User: The target is small ribosomal subunit protein bS6: MRTYELTFILNPNLDEETVSAEIKKIEDQIKSLNGKVLEIQPLGLRSLTYEIKKHRQGNYITIYYEAEPGVSTQIENTMKLNESILRFLTIVLRPSEYTRKEKEEKETPQPESSE

The starting minibinder is: QSPIEKIIEVFNRVKETGSDAKEIAKDLKKAYKALASSKEAAKKGVEEVAKKFGFSDKGADKLMQFLDDLMNTDDLKEARKIIKDFFLFDLPPQ

The two are predicted to dock like this:
């Protein structure tokens, strides 16, 4: 189990419902590969230095998740095929780099995916 | 392996997946320090890396700023933010 910081940039013209659906697709894939989503941070619109897929802005989101080695490759291979995703980057985190937000917010133990 | 070749290798590694920010920062700082024996040597080396990745002249300035910012931080969380911002928002499409 390793902790990953996945940041991706969505087409800035997607409505909120579509953005939520794109995030959920990534969540579901992480869970289907026996990963655990720890935190999702929708960070908003930001300008790109270079135009990407004819956009000069992007809507960026960070997902923190735990998974076995190799899962990040499968997630990124799916993202490469998604025309709504302009760019992405996955960083593997050391234990000291992440404070578990969901664990701090929940008083009762529950699996992340069960809500 | 030259410092320029090392920077290029690290950039390719970051673009693949699952990079460790501490290792990336360490490798880039070491390579840039080897380039930056003088401001002029650093600038020439940065321009060579920028040419390899299709940066404009303004993009070469951003690359140099990125490497300088990275050299000026010892905090891993800050280094990770600097790396993430550059590779997501400042890198030209290939």
């Amino acid at each position: 189990m390793r902790t990953y910081e996945l940041t991706f940039i969505l087409n800035p013209n997607l409505d909120e419902e579509t953005v939520s659906a794109e995030i959920k697709k990534i969540e579901d894939q992480i869970k289907s590969l026996n990963g655990k989503v720890l935190e999702i941070q929708p960070l908003g619109l930001r300008s790109l230095t270079y135009e990407i897929k004819k956009h000069r802005q992007g809507n960026y989101i960070t997902i923190y998740y735990e998974a076995e080695p190799g899962v990040s490759t499968q997630i990124e291979n799916t993202m490469k095929l998604n025309e709504s995703i302009l760019r992405f980057l996955t960083i593997v985190l050391r234990p000291s780099e992440y404070t578990r937000k969901e664990k701090e917010e929940k008083e009762t133990p529950q699996p992340e995916s069960s809500e | 392996q030259s410092p320029i070749e090392k920077i290029i290798e690290v950039f390719n590694r970051v673009k693949e997946t699952g990079s460790d920010a501490k290792e990336i920062a360490k490798d880039l700082k070491k390579a840039y320090k080897a380039l930056a024996s003088s401001k002029e040597a650093a600038k020439k080396g940065v321009e060579e890396v920028a040419k390899k990745f299709g940066f404009s002249d303004k993009g070469a300035d951003k690359l140099m700023q990125f490497l300088d910012d990275l050299m000026n931080t010892d905090d891993l969380k800050e280094a990770r933010k600097i790396i993430k911002d550059f590779f997501l928002f400042d890198l030209p499409p290939q």

Every structure and outcome here is a computed prediction, not a laboratory measurement.

The first step changes binder Phe87 to Gln and Leu88 to Thr. Both backbones hydrogen-bond to target Arg87, and Leu88 nestles against target Thr7, Ile9, Arg87, Phe88 and Leu89. True or false: this strengthens predicted binding.

Expert: False; predicted binding gets far weaker, with no reliable placement on the target. Losing leucine's hydrophobic packing is a plausible cause, but the substitutions aren't separated.

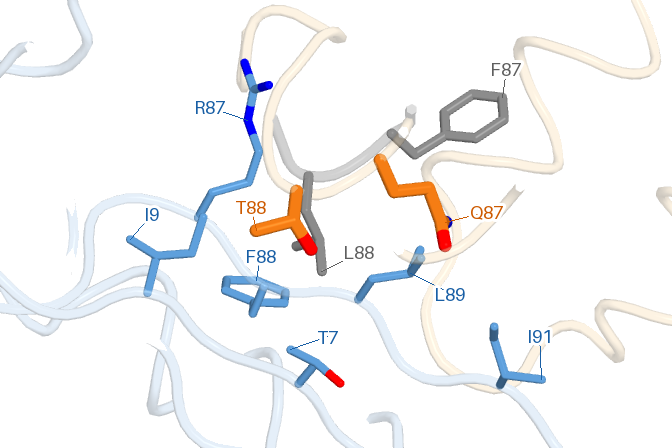
Phe87 to Gln and Leu88 to Thr, overlaid on the earlier pose near target Ile9, Arg87 and Leu89, with old side chains gray, new ones orange and target residues blue. Throughout, dashed lines are the polar contacts of just the one model drawn; only those that persist from model to model count as bonds in the text.

User: Binder Asp20 forms a salt bridge with target Arg94. Does Asp20 to Pro make the binder less effective?

Expert: Yes, less effective, as modelled. Proline only grazes target Val92, while binder Thr17 and Gly18 lose hydrogen bonds to target Ser72, Glu76 and Thr90. Besides removing the charge, it probably distorts this loop.

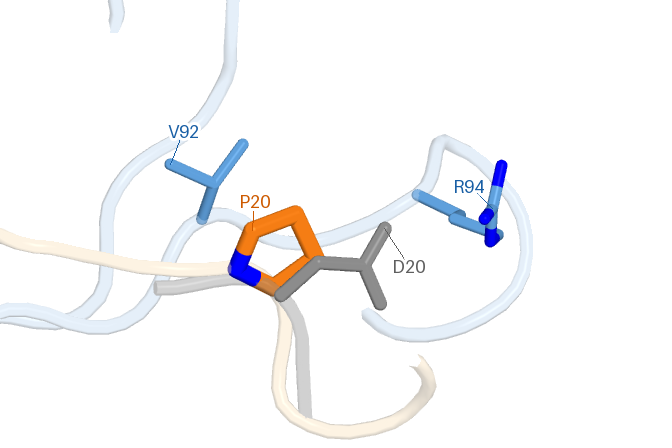
Asp20 to Pro, near target Val92 and Arg94.

User: Binder Phe89 rests against target Ile9, Arg46, Leu48 and Tyr60, its backbone bonding to Thr49. Phe89 to Lys: keep or toss?

Expert: Either. Predicted binding is about the same, so the start remains the reference, the best design so far. Lysine retains target Leu48 and Thr49, suggesting the ring is dispensable.

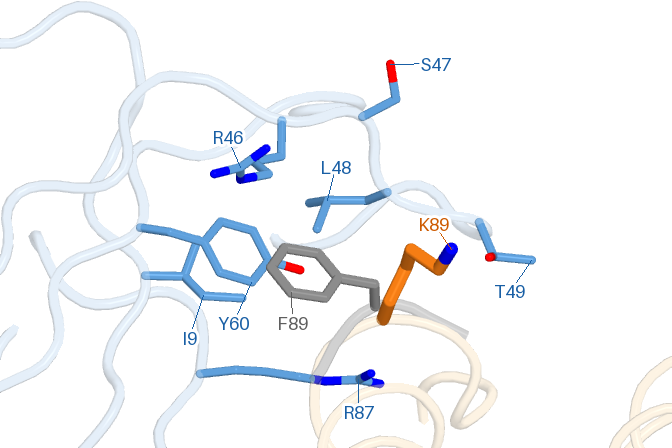
Phe89 to Lys, near target Leu48, Thr49 and Tyr60.

User: Binder Leu91, in a loop, hydrogen-bonds through its backbone to target Arg87. Does the Leu91 to Asp variant bind more tightly or more loosely?

Expert: Far more loosely, in the prediction, with no dependable pose. A backbone bond doesn't explain that; perhaps a charge is poorly tolerated here.

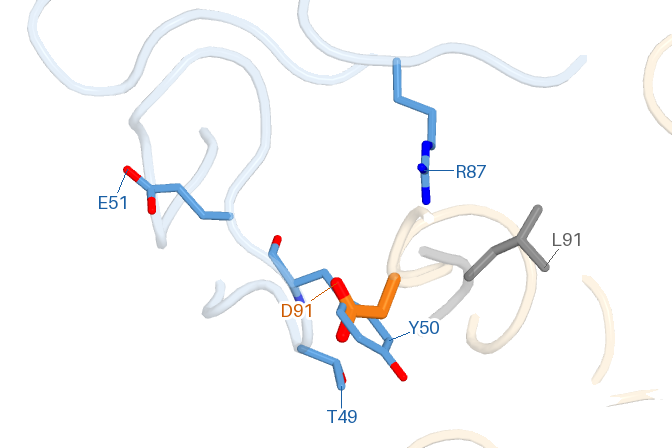
Leu91 to Asp, overlaid on the earlier pose near target Tyr50, Glu51 and Arg87.

User: Next come Lys84 to Val and Leu88 to Asp. Binder Lys84 pairs with target Glu5 and touches Thr7 and Leu89, bordering binder Leu88's patch. True or false: predicted binding strengthens.

Expert: False; it is predicted to be far weaker, and no convincing complex emerges. A lost salt bridge, a buried carboxylate or both could be responsible.

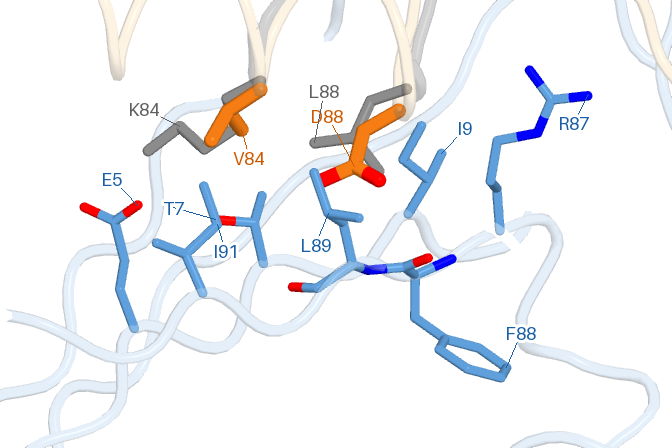
Lys84 to Val and Leu88 to Asp, overlaid on the earlier pose near target Glu5, Ile9 and Leu89.

User: Binder Ala21 brushes target Ile91, Val92 and Glu97, and binder Asp85 pairs with target Arg46. Do Ala21 to Val and Asp85 to Gly make binding less effective?

Expert: No; about equally effective, as computed. Valine settles against target Ile91, while glycine makes no lasting contact. Gain and loss may cancel.

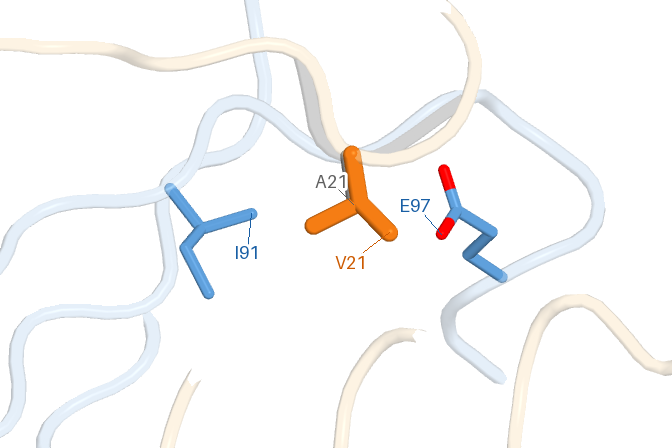
Ala21 to Val, near target Ile91 and Glu97.

User: Binder Lys84, on a helix, salt-bridges target Glu5 and hydrogen-bonds to Thr7. Lys84 to Arg: keep or toss?

Expert: Keep; predicted binding improves, and this becomes the reference. Arginine preserves the bridge and lies against target Thr7 and Leu89. Its broad, flat head may suit these strands, though no added contact explains the gain.

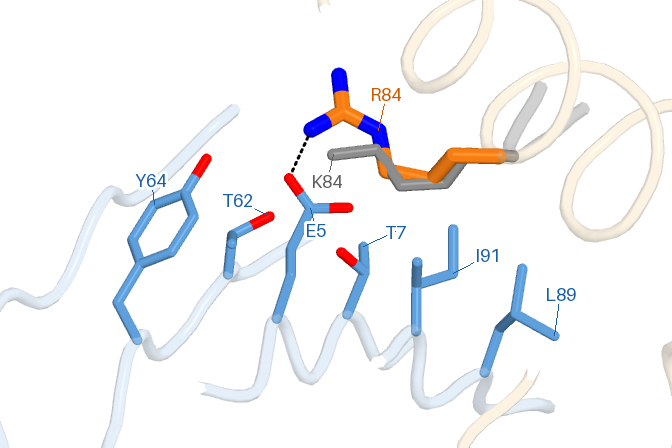
Lys84 to Arg, near target Glu5, Thr7 and Leu89.

User: Binder Arg80 bridges target Glu5 and Glu97 and leans on Ile91 and Leu93; binder Phe87 now skims target Arg87 and Leu89. With Arg80 to Pro and Phe87 to Pro, is binding tighter or looser?

Expert: Much looser, by prediction, with no trustworthy pose. The prolines probably disrupt the helix, besides removing arginine's charge.

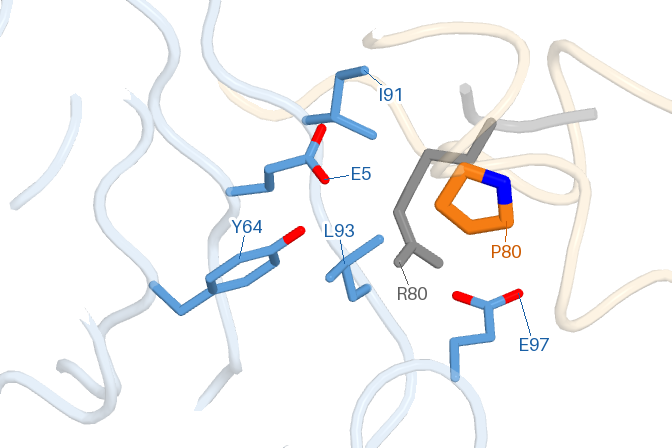
Arg80 to Pro, near target Glu5, Ile91 and Glu97.

User: Binder Arg84 holds target Glu5, Thr7 and Leu89. True or false: Arg84 to Asp strengthens predicted binding.

Expert: False; predicted binding weakens. Aspartate puts negative charge beside target Glu5, likely turning attraction into repulsion. Binder Ser19 also loses its backbone bond to target Thr90.

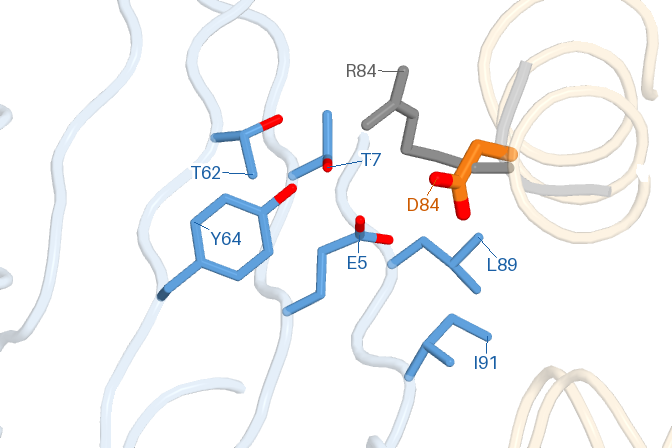
Arg84 to Asp, near target Glu5 and Thr7.

User: Binder Phe89 now contacts target Arg46, Thr49 and Tyr60. Does Phe89 to Gln render the binder less effective?

Expert: No; it is predicted to do about as well. Glutamine hydrogen-bonds to target Ser47's backbone, and the main-chain pairing with target Thr49 survives, which may matter more than the ring.

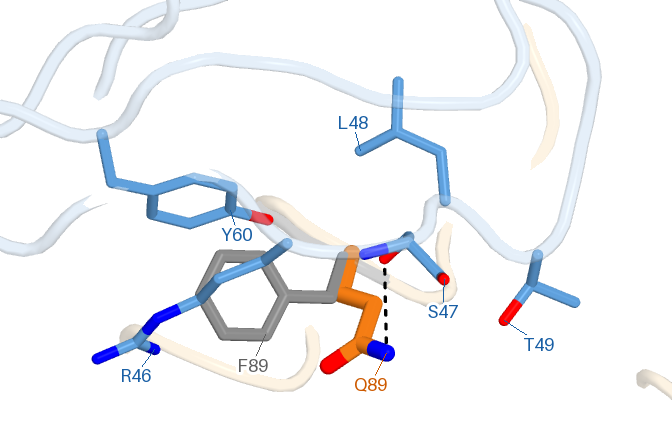
Phe89 to Gln, near target Ser47, Thr49 and Tyr60.

User: Binder Gly18 pairs backbone to backbone with target Thr90. Gly18 to Ser: keep or toss?

Expert: Either; expected binding hardly moves, so glycine stays. Serine touches target Thr90 and hydrogen-bonds to Ser72, but the backbone pairing goes, as do binder Thr17's bonds to target Ser72 and Glu76. It looks like an even trade.

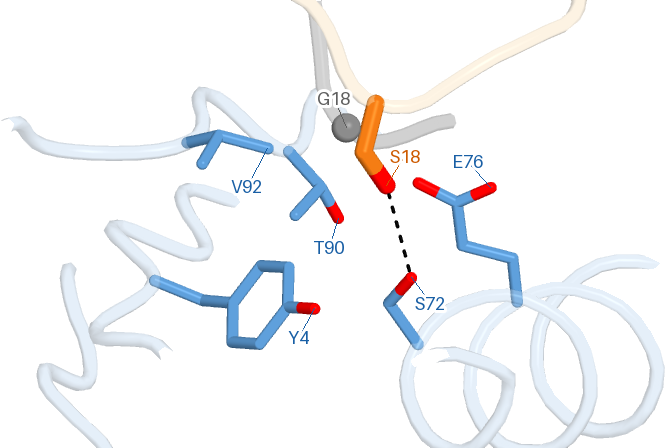
Gly18 to Ser, near target Ser72, Glu76 and Thr90.

User: Binder Lys77 lies against target Glu97. Does Lys77 to Arg tighten or loosen binding?

Expert: Neither, as modelled. Arginine adds hydrogen bonds to the backbone of target Ser96 and Glu97, which perhaps only replace bonds to water.

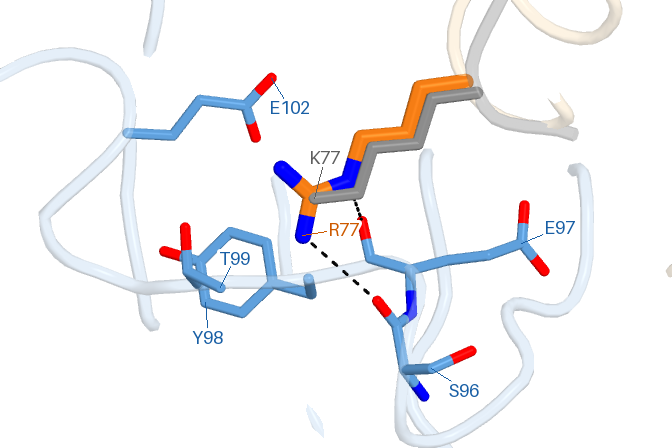
Lys77 to Arg, near target Ser96 and Glu97.

User: Binder Lys22 sits against target Arg94, a like charge. True or false: Lys22 to Tyr strengthens predicted binding.

Expert: False; predicted binding is essentially unchanged. Tyrosine keeps the contact without the charge, so the repulsion probably costs little.

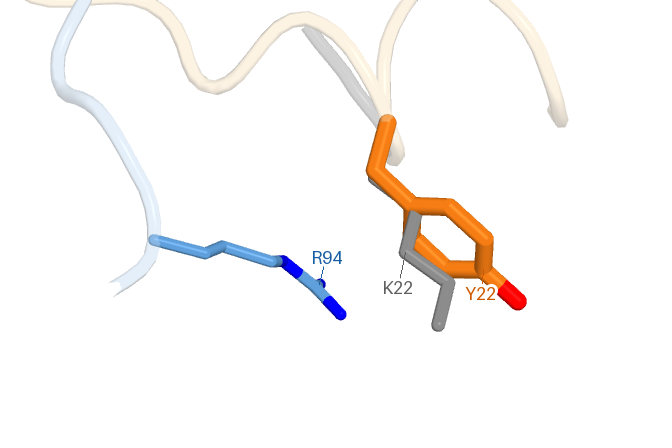
Lys22 to Tyr, near target Arg94.

User: Binder Phe89 still meets target Arg46, Thr49 and Tyr60, and binder Leu91's backbone bonds to target Arg87. Do Phe89 to Ser and Leu91 to Met make binding less effective?

Expert: No, more effective in the prediction, making this the reference. Serine hydrogen-bonds to target Tyr60 and, through its backbone, Thr49; methionine retains the bond to target Arg87. The new polar contact may help, but neither substitution is tested alone.

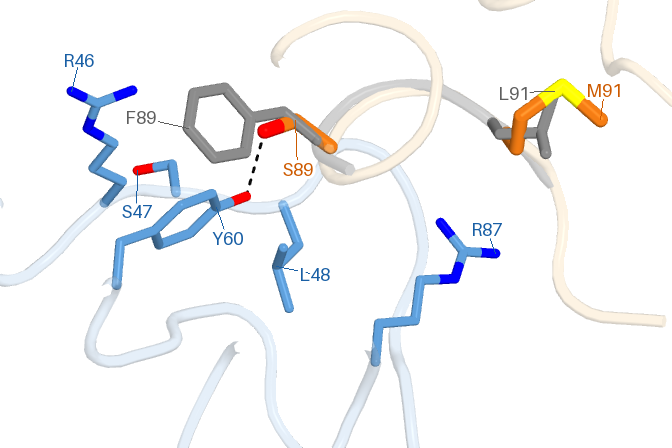
Phe89 to Ser and Leu91 to Met, near target Tyr60 and Arg87.

User: Binder Lys22 adjoins target Arg94, and binder Ser56 hydrogen-bonds to target Tyr50. Lys22 to Arg with Ser56 to Thr: keep or toss?

Expert: Either. Computed binding is similar, so the reference stands. Binder Arg22 gains a salt bridge to target Glu97 as binder Arg80 loses its own, and threonine swaps a side-chain hydrogen bond for packing against target Tyr50. These exchanges may balance.

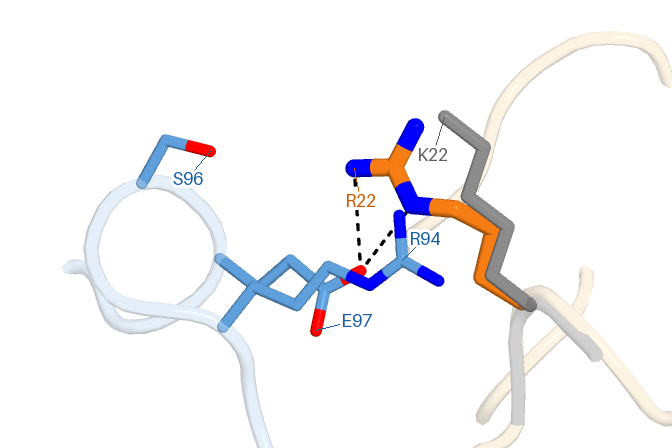
Lys22 to Arg, near target Arg94 and Glu97.

User: Binder Arg80 spans target Glu5, Glu97, Ile91 and Leu93. Does the Arg80 to Lys variant bind more tightly or more loosely?

Expert: More loosely than the reference, as predicted. Lysine keeps only target Leu93. Charge alone seems insufficient; reaching both glutamates probably takes arginine's longer, forked side chain.

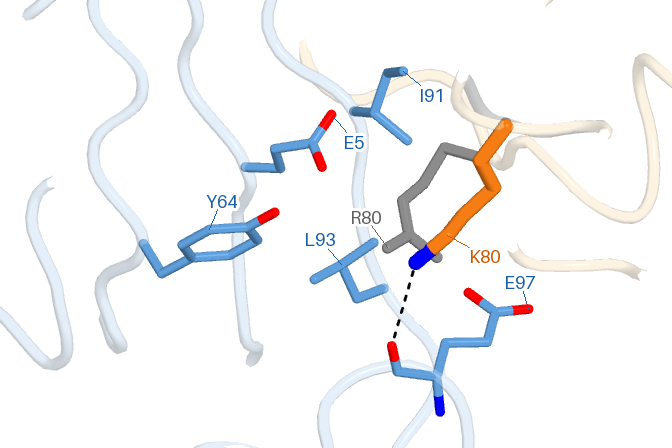
Arg80 to Lys, near target Glu5, Leu93 and Glu97.

User: Binder Asp57, on a helix, has no persistent target contact. True or false: Asp57 to Lys strengthens predicted binding.

Expert: False; predicted binding stays about level. Lysine doesn't engage the target either, presumably why the charge reversal is tolerated.

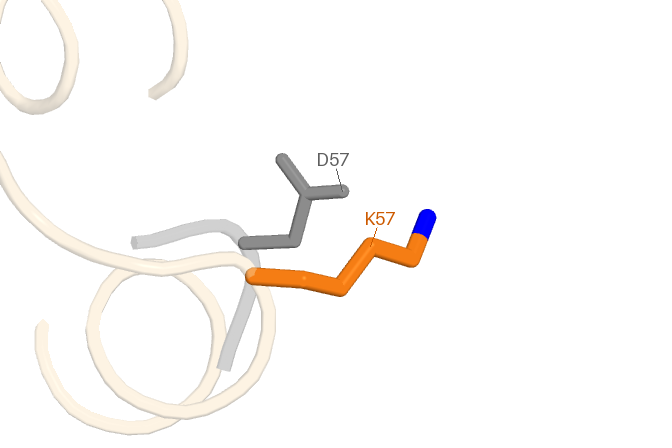
Asp57 to Lys, with no target residue close enough to draw.

User: Binder Ser56 bonds to target Tyr50, and binder Phe87 lightly touches target Arg87 and Leu89. Do Ser56 to Thr and Phe87 to Leu render the binder less effective?

Expert: No; about equally effective, as modelled. Threonine rests against target Tyr50, keeping its backbone bond, while leucine meets target Leu89 and bonds through its backbone to target Arg87. Both probably preserve enough of the original chemistry.

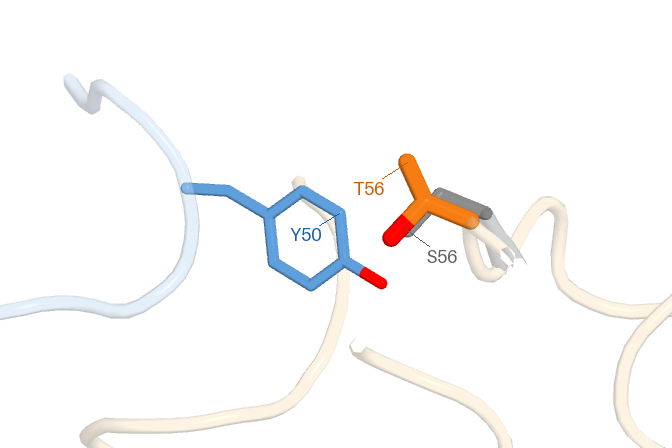
Ser56 to Thr, near target Tyr50.

User: Which design comes out best?

Expert: The one carrying Lys84 to Arg, Phe89 to Ser and Leu91 to Met, predicted to bind better than the start, with a confidently modelled interface: QSPIEKIIEVFNRVKETGSDAKEIAKDLKKAYKALASSKEAAKKGVEEVAKKFGFSDKGADKLMQFLDDLMNTDDLKEARKIIRDFFLSDMPPQ

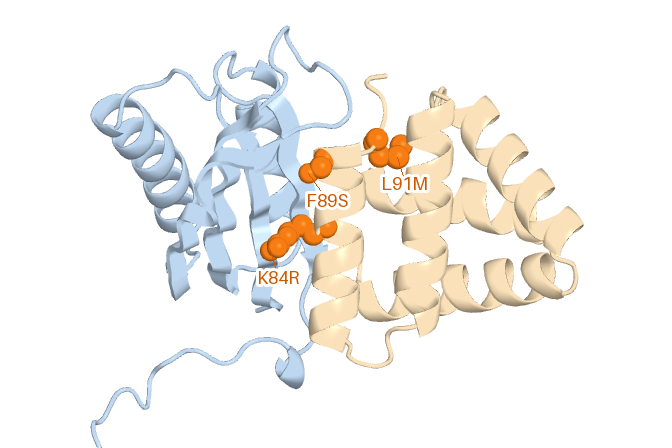
The final complex, with the target pale blue, the binder pale orange and side chains that differ from the start as orange spheres.

User: What does this target want from a binder?

Expert: The predictions favor a helix presenting arginines at binder positions 80 and 84 to target Glu5, with Arg80 also reaching target Glu97. They appear to favor hydrophobic Leu88 against the patch around target Ile9 and Leu89, though it never changes alone. Binder position 89 accepts varied side chains while its backbone pairs with target Thr49; serine there, together with methionine at 91, fares best. The binder loop from Thr17 to Asp20 supplies backbone bonds to target Thr90 and Val92 and an acid for target Arg94.

The predictions disfavor proline at binder position 20, lysine at 80 and aspartate at 84 or 91. Paired substitutions also argue against prolines in that helix and polar residues at 88. Extra contacts from binder positions 22 and 77 bring no clear predicted gain.